# Substitutions in an antibody against a peptidoglycan-binding protein

The target is a peptidoglycan-binding domain-containing protein from Streptosporangiaceae.

Target sequence: MKAGAPRPGGGTSPATGGQVPAFPGRLLKYPPITRGDDVRRWQKQAKALGYQLNVDGAYGPASRAVCRKIQRAAGLGDDGIVGKLTWRATFAAKPK

Starting antibody Fv, each chain numbered sequentially: VH: QVQLVQSGAEVRKPGASVKVSCKASGDSFNDYAYSWVRQAPGQGLEWMGGIVPLLNLANYAQAFQGRVTITANESTSTAYMELSSLRSEDTAIYYCARRDLGRREFDYWGAGTLVTVSS VL: DIQMTQSPSTLSASIGDRVTITCRASEGIDNYLAWYQQKPGKAPKLLIYKASSLQSGAPSRFSGSGSGTDFTLTISSLQPDDFATYYCQQGYGLAKTFGGGTKLEIK

Backbone model:
């Protein structure tokens, strides 16, 4: 648990929509392909943001490429790995 | 060419709010991110927060969380910063600054907006 | 937020001197560091990005070095136009925080 505080990143901006889901505690990356419902959740959010991506629960080359685009837009390192910062940026972003 | 045109100087009393605008021209608005950086008299630069209009993603410095709101209007190519519960130490020049998506540095800056908070 | 510690806060030097300003990050920021020059009454102006890349239009006497946590801005031969305050800025995290500044005074 994060230092006993349940809230990510301190004070929230309630006007920004829904809450950021908790980071799953593992990196989503390729290679090798990371598989699971956490990947599917991330892919679904990326697709909602307008990126072309299949929501298949398999973090492959297409997922890595989309991750790098999101990272660049958010001003983060673009290693193509969904860590805590990339997860937060992806879910704090809002579909238009 | 590229311009960031900021709204004019503001005077406010303590406890009030102020909203400053930054109109971008010369390039496509959604290809960039916009930040607000303030500078109190004789002091250094302080990053307050920024917005990525393409992602509708706002992020704030910890010191301003809860008091600052940064928004963007894509149709007018304008970014906004609103600071609430003003105090005398909020007297500062407020700059807007732009970065390319994929970059981290601010290559273009507005001329600044003086906000004076006095009783 | 990543904190940037800049030193010295004030530096006096003569025209022609080699000048060094340092910046330290509270955690590793790879090479995502920029340097800005600010003259009184003006907005800051980008000089260096990615720790060592010179911005178009910036004089070649400015150079940057470092990676990780420790960074340096160097002016190889100080000119009268270099009187200004200099700031570093990290771009690694979502917050893009600045150092406290170095005021360069020309003797």
């Amino acid at each position: 648990m994060k230092a006993g505080a349940p809230r990510p990143g301190g004070g929230t901006s309630p006007a920004t929509g829904g809450q950021v889901p908790a980071f799953p505690g593992r990196l989503l990356k390729y290679p090798p392909i990371t598989r699971g419902d956490d990947v599917r959740r991330w892919q679904k959010q990326a697709k909602a943001l307008g990126y072309q991506l299949n929501v298949d629960g398999a973090y492959g080359p297409a997922s890595r490429a989309v991750c790098r685009k999101i990272q660049r837009a958010a001003g983060l390192g673009d290693d193509g790995i969904v860590g805590k910062l990339t997860w937060r940026a992806t879910f704090a972003a809002k579909p238009k | 060419q590229v311009q960031l045109v900021q709204s004019g100087a503001e005077v406010r009393k303590p406890g009030a709010s102020v909203k400053v605008s930054c109109k971008a021209s010369g390039d496509s608005f959604n290809d960039y991110a916009y930040s607000w950086v303030r500078q109190a008299p004789g002091q250094g630069l302080e990053w307050m927060g920024g917005i990525v209009p393409l992602l509708n993603l706002a992020n704030y410095a910890q010191a301003f969380q809860g008091r600052v709101t940064i928004t963007a209007n894509e149709s007018t190519s304008t970014a906004y910063m609103e600071l609430s519960s003003l105090r005398s130490e909020d007297t500062a020049i407020y700059y807007c600054a732009r970065r390319d998506l994929g970059r981290r540095e601010f290559d273009y800056w507005g001329a600044g907006t003086l906000v004076t908070v006095s009783s | 937020d990543i904190q940037m510690t800049q030193s010295p806060s004030t530096l006096s030097a003569s025209i022609g001197d080699r000048v060094t300003i340092t910046c330290r990050a509270s955690e590793g920021i790879d090479n995502y560091l920029a340097w800005y020059q600010q003259k009184p009454g003006k907005a800051p102006k980008l000089l260096i990005y990615k720790a060592s890349s010179l911005q178009s239009g910036a004089p070649s006497r400015f150079s940057g070095s470092g990676s990780g946590t420790d960074f340096t801005l160097t002016i190889s031969s100080l000119q009268p136009d270099d009187f200004a305050t200099y700031y570093c800025q990290q771009g690694y995290g979502l917050a893009k925080t600045f150092g406290g500044g170095t005021k360069l005074e020309i003797k």

All structures and binding outcomes here are computed; none has been measured.

## Heavy glycine 102 to glutamate, light lysine 96 to valine

Heavy Gly102 and light Lys96 hydrogen-bond to the target backbone at Arg72 and Gly75, respectively. What happens with glutamate and valine in their places?

The pair is predicted to be strongly deleterious, and no reliable binding mode emerges. Valine cannot make lysine's side-chain hydrogen bond, though either substitution could be responsible.

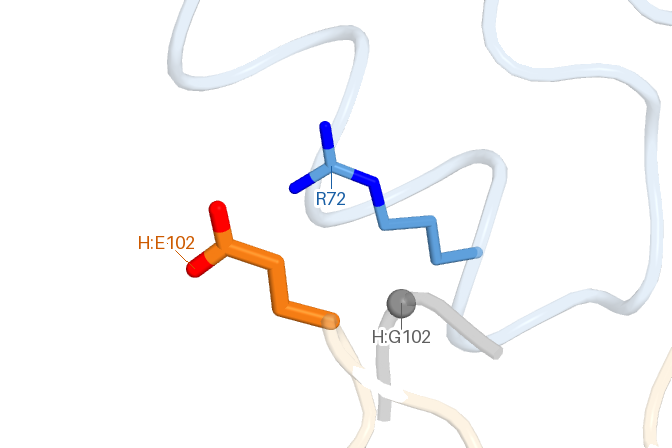
Heavy glycine 102 to glutamate beside target Arg72, with the old residue gray, the new orange and the target blue. Only one of the repeated predictions is pictured each time, with dashes for its possible hydrogen bonds; the text counts only contacts that most of the models share.

## Heavy leucine 57 to glutamate, heavy leucine 101 to phenylalanine

Heavy Leu57 rests against target Ala89, Ala92 and Ala93, and heavy Leu101 against target Ala73. How do a charge and a ring fare?

They rank far worse, leaving the complex uncertain. Alanines offer a carboxylate no compensation for losing water, which may contribute.

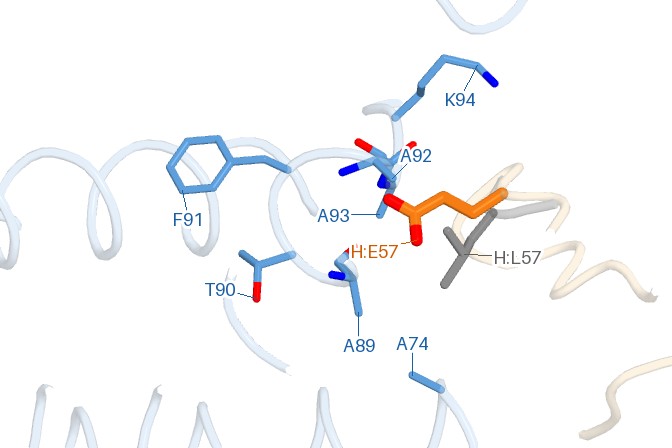
Heavy leucine 57 to glutamate, overlaid on the earlier pose, with target Ala89, Ala92 and Ala93.

## Heavy leucine 57 to phenylalanine

What if phenylalanine alone replaces heavy Leu57 on those same alanines?

This step is computed to be unfavorable, with no dependable placement. Hydrophobicity seems insufficient; the patch may also prefer leucine's size and shape.

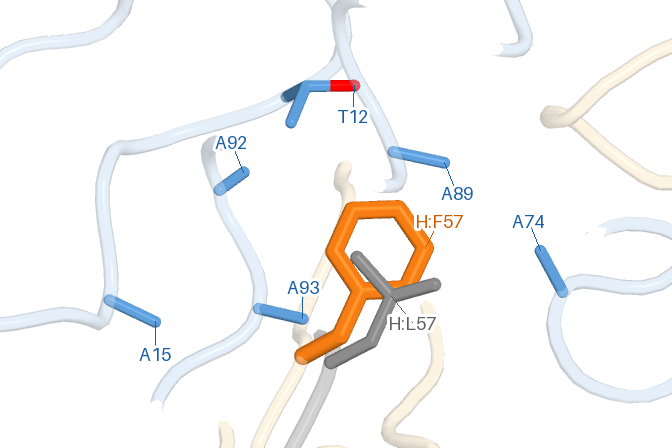
Heavy leucine 57 to phenylalanine with target Ala74, Ala89, Ala92 and Ala93.

## Light tyrosine 92 to phenylalanine, light leucine 94 to arginine

Light Tyr92 grazes target Gly75, Leu76 and Gly77, while light Leu94 leans on that leucine. What follows from removing a hydroxyl and adding a charge?

The variant is a much poorer predicted binder, without a trustworthy pose. Losing the nonpolar leucine pairing is one plausible cause.

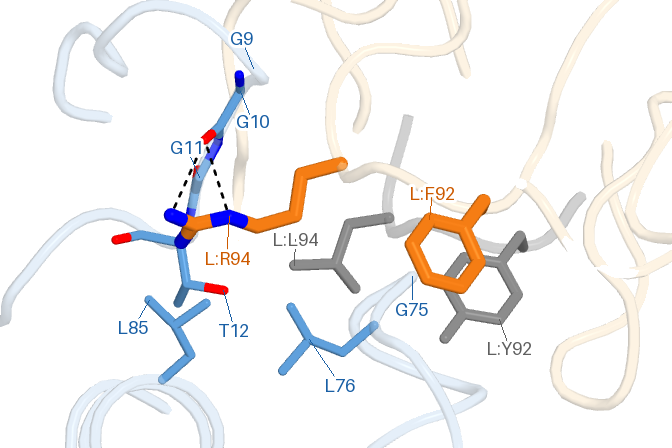
Light tyrosine 92 to phenylalanine and leucine 94 to arginine with target Gly75, Leu76 and Leu85.

## Heavy leucine 55 to tryptophan

Heavy Leu55 nestles against target Tyr51, Ala73 and Ala74 and shares a backbone hydrogen bond with target Lys94. How does tryptophan compare?

It ranks worse, so the starting design remains the incumbent. The new contacts are uncertain, but the indole may be too bulky.

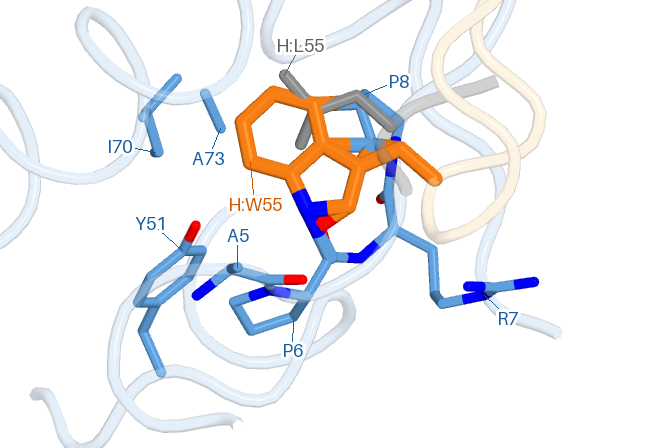
Heavy leucine 55 to tryptophan with target Tyr51, Ile70 and Ala73.

## Heavy asparagine 56 to arginine, heavy leucine 101 to isoleucine

Heavy Asn56 contacts target Lys94, and heavy Leu101 meets target Ala73. What do arginine and isoleucine do?

Together they are predicted to be beneficial and enter the incumbent. Heavy Arg56 reaches target Lys94 and Lys96, while heavy Ile101 keeps target Ala73. Heavy Leu57 adds target Ala74, although heavy Pro53 loses its backbone hydrogen bond to target Lys96. Since arginine and lysine are both positive, any benefit at heavy 56 probably reflects reach and packing.

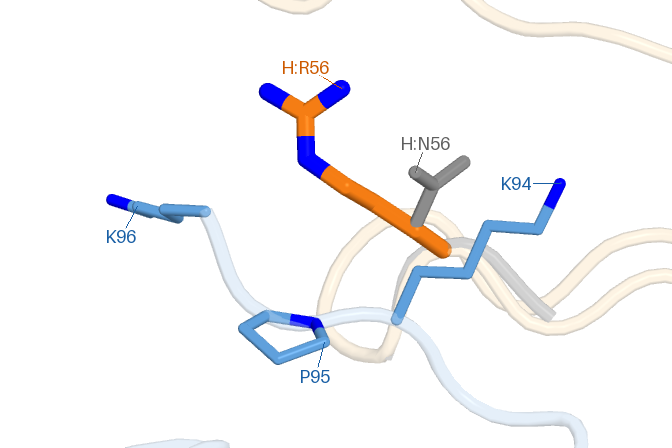
Heavy asparagine 56 to arginine with target Lys94, Pro95 and Lys96.

## Heavy arginine 99 to lysine, light tyrosine 92 to phenylalanine

Heavy Arg99 hydrogen-bonds to the backbone of target Ala73 and Ala74; light Tyr92 brushes target Gly75 and Leu76. Do these conservative substitutions matter?

The step is predicted to be neutral, and the incumbent stays. The antibody shifts, and both new residues merely skim target Gly75. The contacts do not explain why losing the hydrogen bonds costs so little.

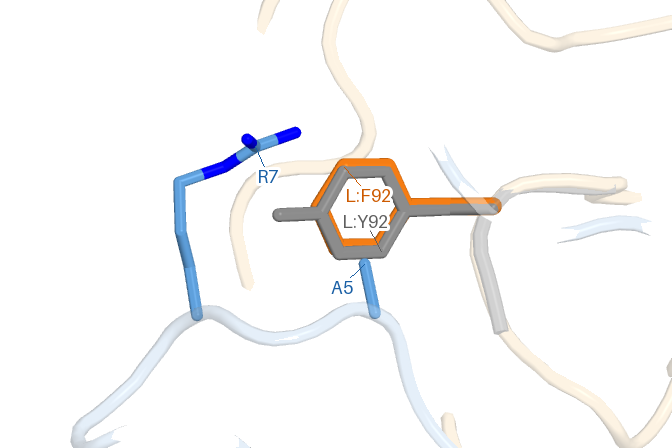
Light tyrosine 92 to phenylalanine with target Ala5 and Arg7, the old binder overlaid on the new pose.

## Heavy valine 52 to methionine, heavy isoleucine 101 to phenylalanine

Heavy Val52 and Ile101 both touch target Ala73. What comes of enlarging both?

The result is far inferior by the score and cannot be placed reliably. Crowding around the alanine is a possible reason.

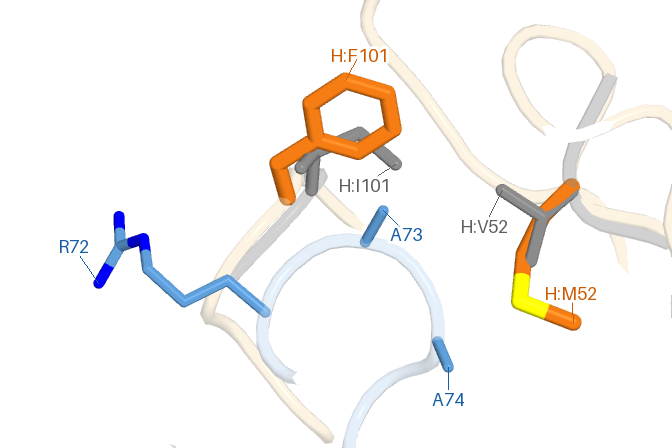
Heavy valine 52 to methionine and isoleucine 101 to phenylalanine, overlaid on the earlier pose, with target Arg72, Ala73 and Ala74.

## Light glycine 93 to aspartate

Light Gly93 lies at the fringe of target Gly75 and Leu76. What does aspartate change?

It ranks about level and is not kept. Light Asp93 also grazes target Leu85, and heavy Arg56 gains a hydrogen bond to the target Lys94 backbone. The carboxylate probably stays in water.

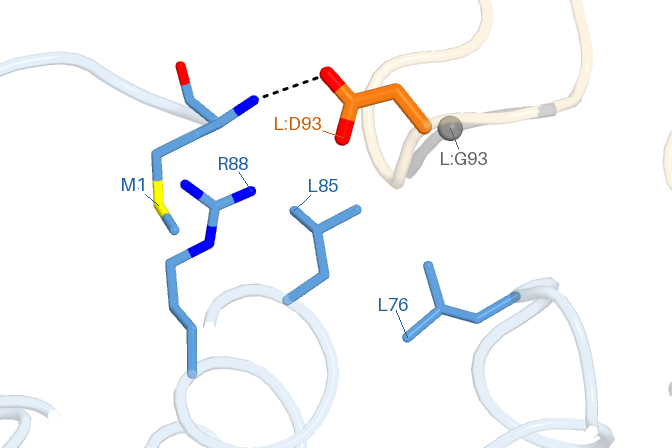
Light glycine 93 to aspartate with target Leu76, Leu85 and Arg88.

## Heavy arginine 56 to glutamine

Heavy Arg56 lies along target Lys94 and Lys96. How does uncharged glutamine fare beside them?

It is computed to be strongly unfavorable. Glutamine still touches both lysines, but the antibody moves, so those contacts alone do not explain arginine's advantage.

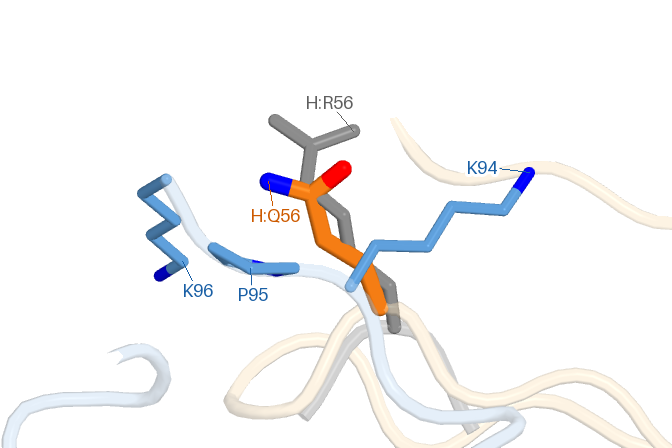
Heavy arginine 56 to glutamine with target Lys94, Pro95 and Lys96.

## Heavy arginine 56 to lysine

And lysine, which keeps the charge of heavy Arg56 beside the same target lysines?

It ranks far worse, with no convincing pose. Charge appears insufficient, suggesting a role for arginine's flat guanidinium group.

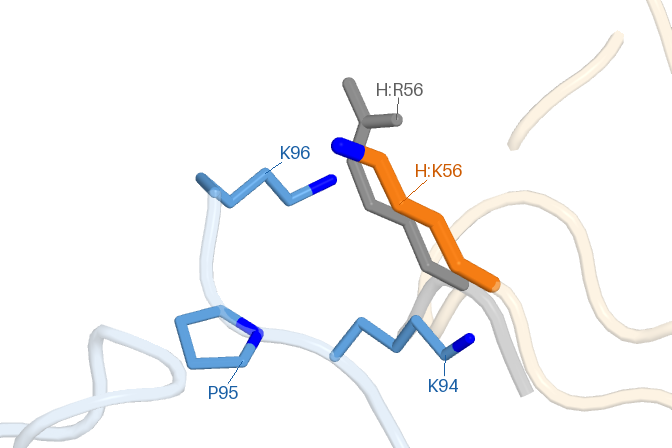
Heavy arginine 56 to lysine with target Lys94, Pro95 and Lys96.

## Heavy arginine 99 to alanine, heavy isoleucine 101 to phenylalanine

Heavy Arg99 bonds to the target backbone at Ala73 and Ala74, and heavy Ile101 touches the former. What if one shrinks while the other grows?

The pair is predicted to be deleterious. In a shifted pose, heavy Ala99 makes no lasting contact, while heavy Phe101 still meets target Ala73. Contacts gained by heavy Leu55 with target Ala74 and light Asp1 with target Gly9 apparently do not compensate. Every variant carrying heavy Phe101 has lost, though none isolates it.

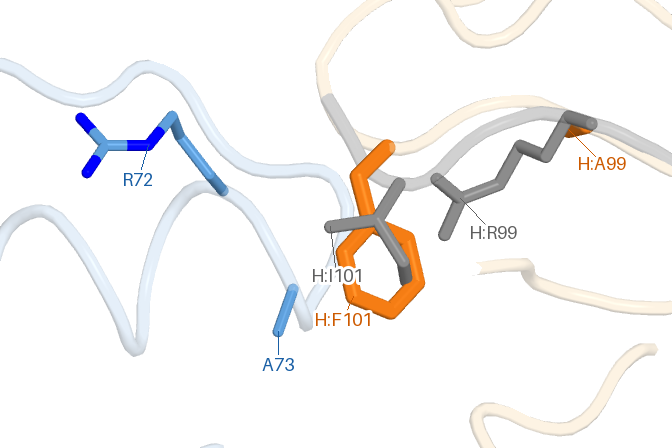
Heavy arginine 99 to alanine and isoleucine 101 to phenylalanine with target Arg72 and Ala73, the old binder overlaid on the new pose.

## Heavy arginine 56 to alanine

What if heavy Arg56, spanning target Lys94 and Lys96, is trimmed to alanine?

The variant is a much poorer predicted binder. The antibody repositions and alanine retains only target Lys94. With glutamine and lysine also losing, arginine's combination of length, shape and charge seems important.

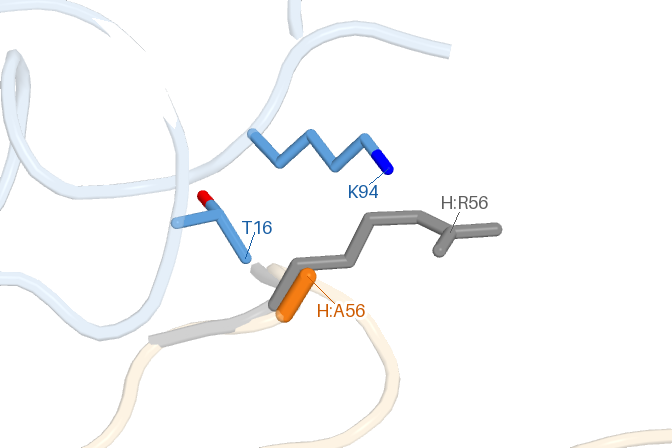
Heavy arginine 56 to alanine with target Thr16 and Lys94, the old binder overlaid on the new pose.

## Heavy glycine 102 to glutamate, light leucine 94 to lysine

Heavy Gly102 bonds backbone to backbone with target Arg72; light Leu94 covers target Ala74 and Leu76. How do charged replacements compare?

They rank far worse. In an altered pose, heavy Glu102 forms a salt bridge with target Arg72, and new hydrogen bonds appear elsewhere. However, light Lys94 scarcely reaches target Leu76, and heavy Leu57 leaves target Ala89. Lost nonpolar packing may outweigh the polar gains.

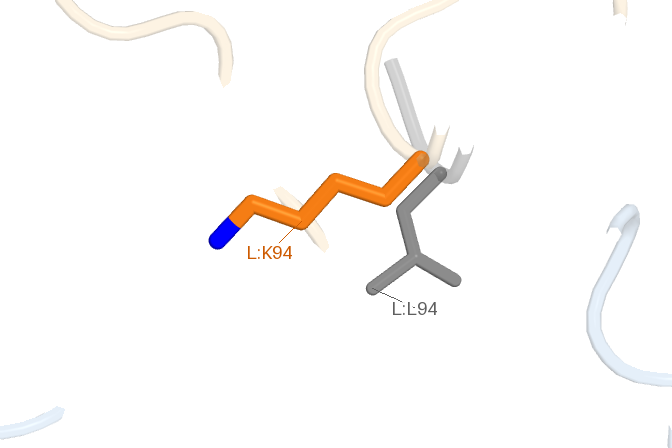
Light leucine 94 to lysine, the old binder overlaid on the new pose.

## Light glycine 91 to serine

Light Gly91 only brushes target Gly75. What does a small polar side chain do here?

Serine is computed to be favorable and joins the incumbent. Its contact remains marginal, the pose changes, and heavy Leu57 loses target Ala74. These contacts leave the gain unexplained.

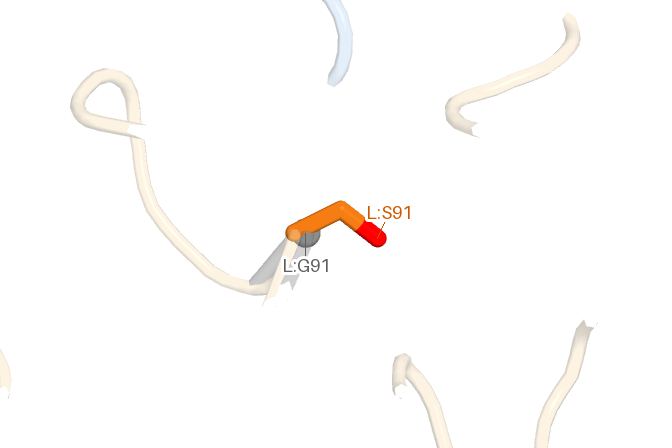
Light glycine 91 to serine, the old binder overlaid on the new pose.

## Heavy alanine 58 to isoleucine, light lysine 96 to arginine

Heavy Ala58 has no persistent target contact, while light Lys96 hydrogen-bonds to the target Gly75 backbone. How do isoleucine and arginine fare?

The pair ranks better and is carried forward. Heavy Ile58 stays off the target, and light Arg96 keeps the bond. As the antibody resettles, heavy Leu57 regains target Ala74, light Tyr32 meets target Gly77, and light Leu94 reaches target Ala89. Either substitution may help indirectly through this broader packing.

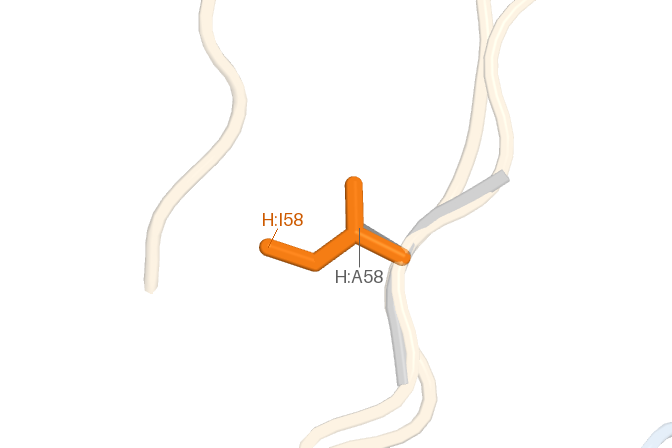
Heavy alanine 58 to isoleucine in close-up.

## Heavy valine 52 to leucine, heavy leucine 54 to threonine

Heavy Val52 now lightly touches target Ala73 and Ala74, and heavy Leu54 skims the former. What follows when one grows and the other turns polar?

The step is predicted to be strongly deleterious. Heavy Leu52 presses against target Ala73 and heavy Thr54 grazes target Lys96, but the pose moves and heavy Leu55 loses target Tyr51, Ala73 and Ala74. That displacement is the likely cost.

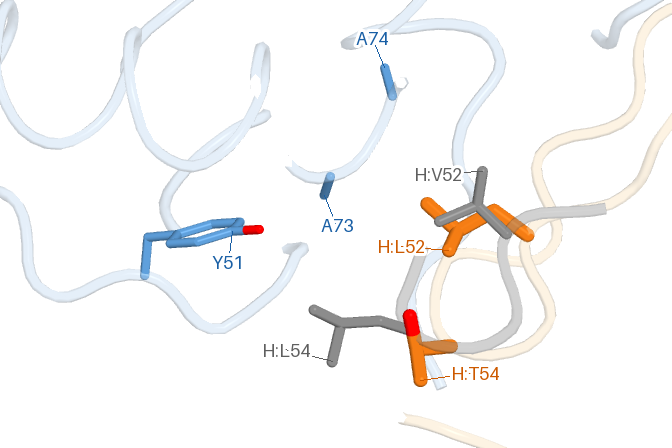
Heavy valine 52 to leucine and leucine 54 to threonine with target Tyr51, Ala73 and Ala74.

## The substitutions carried forward

The best design combines heavy Arg56, Ile58 and Ile101 with light Ser91 and Arg96. It is a far better predicted binder than the start, with a confidently modelled interface.

Final sequence: VH: QVQLVQSGAEVRKPGASVKVSCKASGDSFNDYAYSWVRQAPGQGLEWMGGIVPLLRLINYAQAFQGRVTITANESTSTAYMELSSLRSEDTAIYYCARRDIGRREFDYWGAGTLVTVSS VL: DIQMTQSPSTLSASIGDRVTITCRASEGIDNYLAWYQQKPGKAPKLLIYKASSLQSGAPSRFSGSGSGTDFTLTISSLQPDDFATYYCQQSYGLARTFGGGTKLEIK

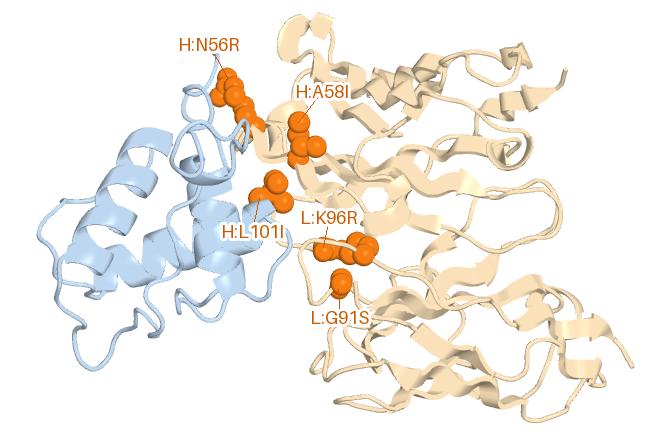
The final complex, target pale blue and binder pale orange, with side chains that differ from the start as orange spheres.

What, then, does this target want? The predictions favor medium-sized aliphatic side chains on its nonpolar surfaces: heavy Leu55 at target Tyr51, Ala73 and Ala74; heavy Leu57 at target Ala74, Ala89, Ala92 and Ala93; heavy Ile101 at target Ala73; and light Leu94 around target Leu76 and Leu85. Beside target Lys94 and Lys96, they specifically favor heavy Arg56.

The preferred design also hydrogen-bonds to the target backbone from Arg72 to Gly75 through heavy Gly102, heavy Arg99 and light Arg96, although lysine at heavy 99 is tolerated in one pairing. At light 91, serine is favored over glycine.

The predictions argue against large aromatics at heavy 55 and 57. Less certainly, because the substitutions come in pairs, they discourage extra bulk at heavy 52 and 101, and charges at heavy 57, heavy 102 and light 94.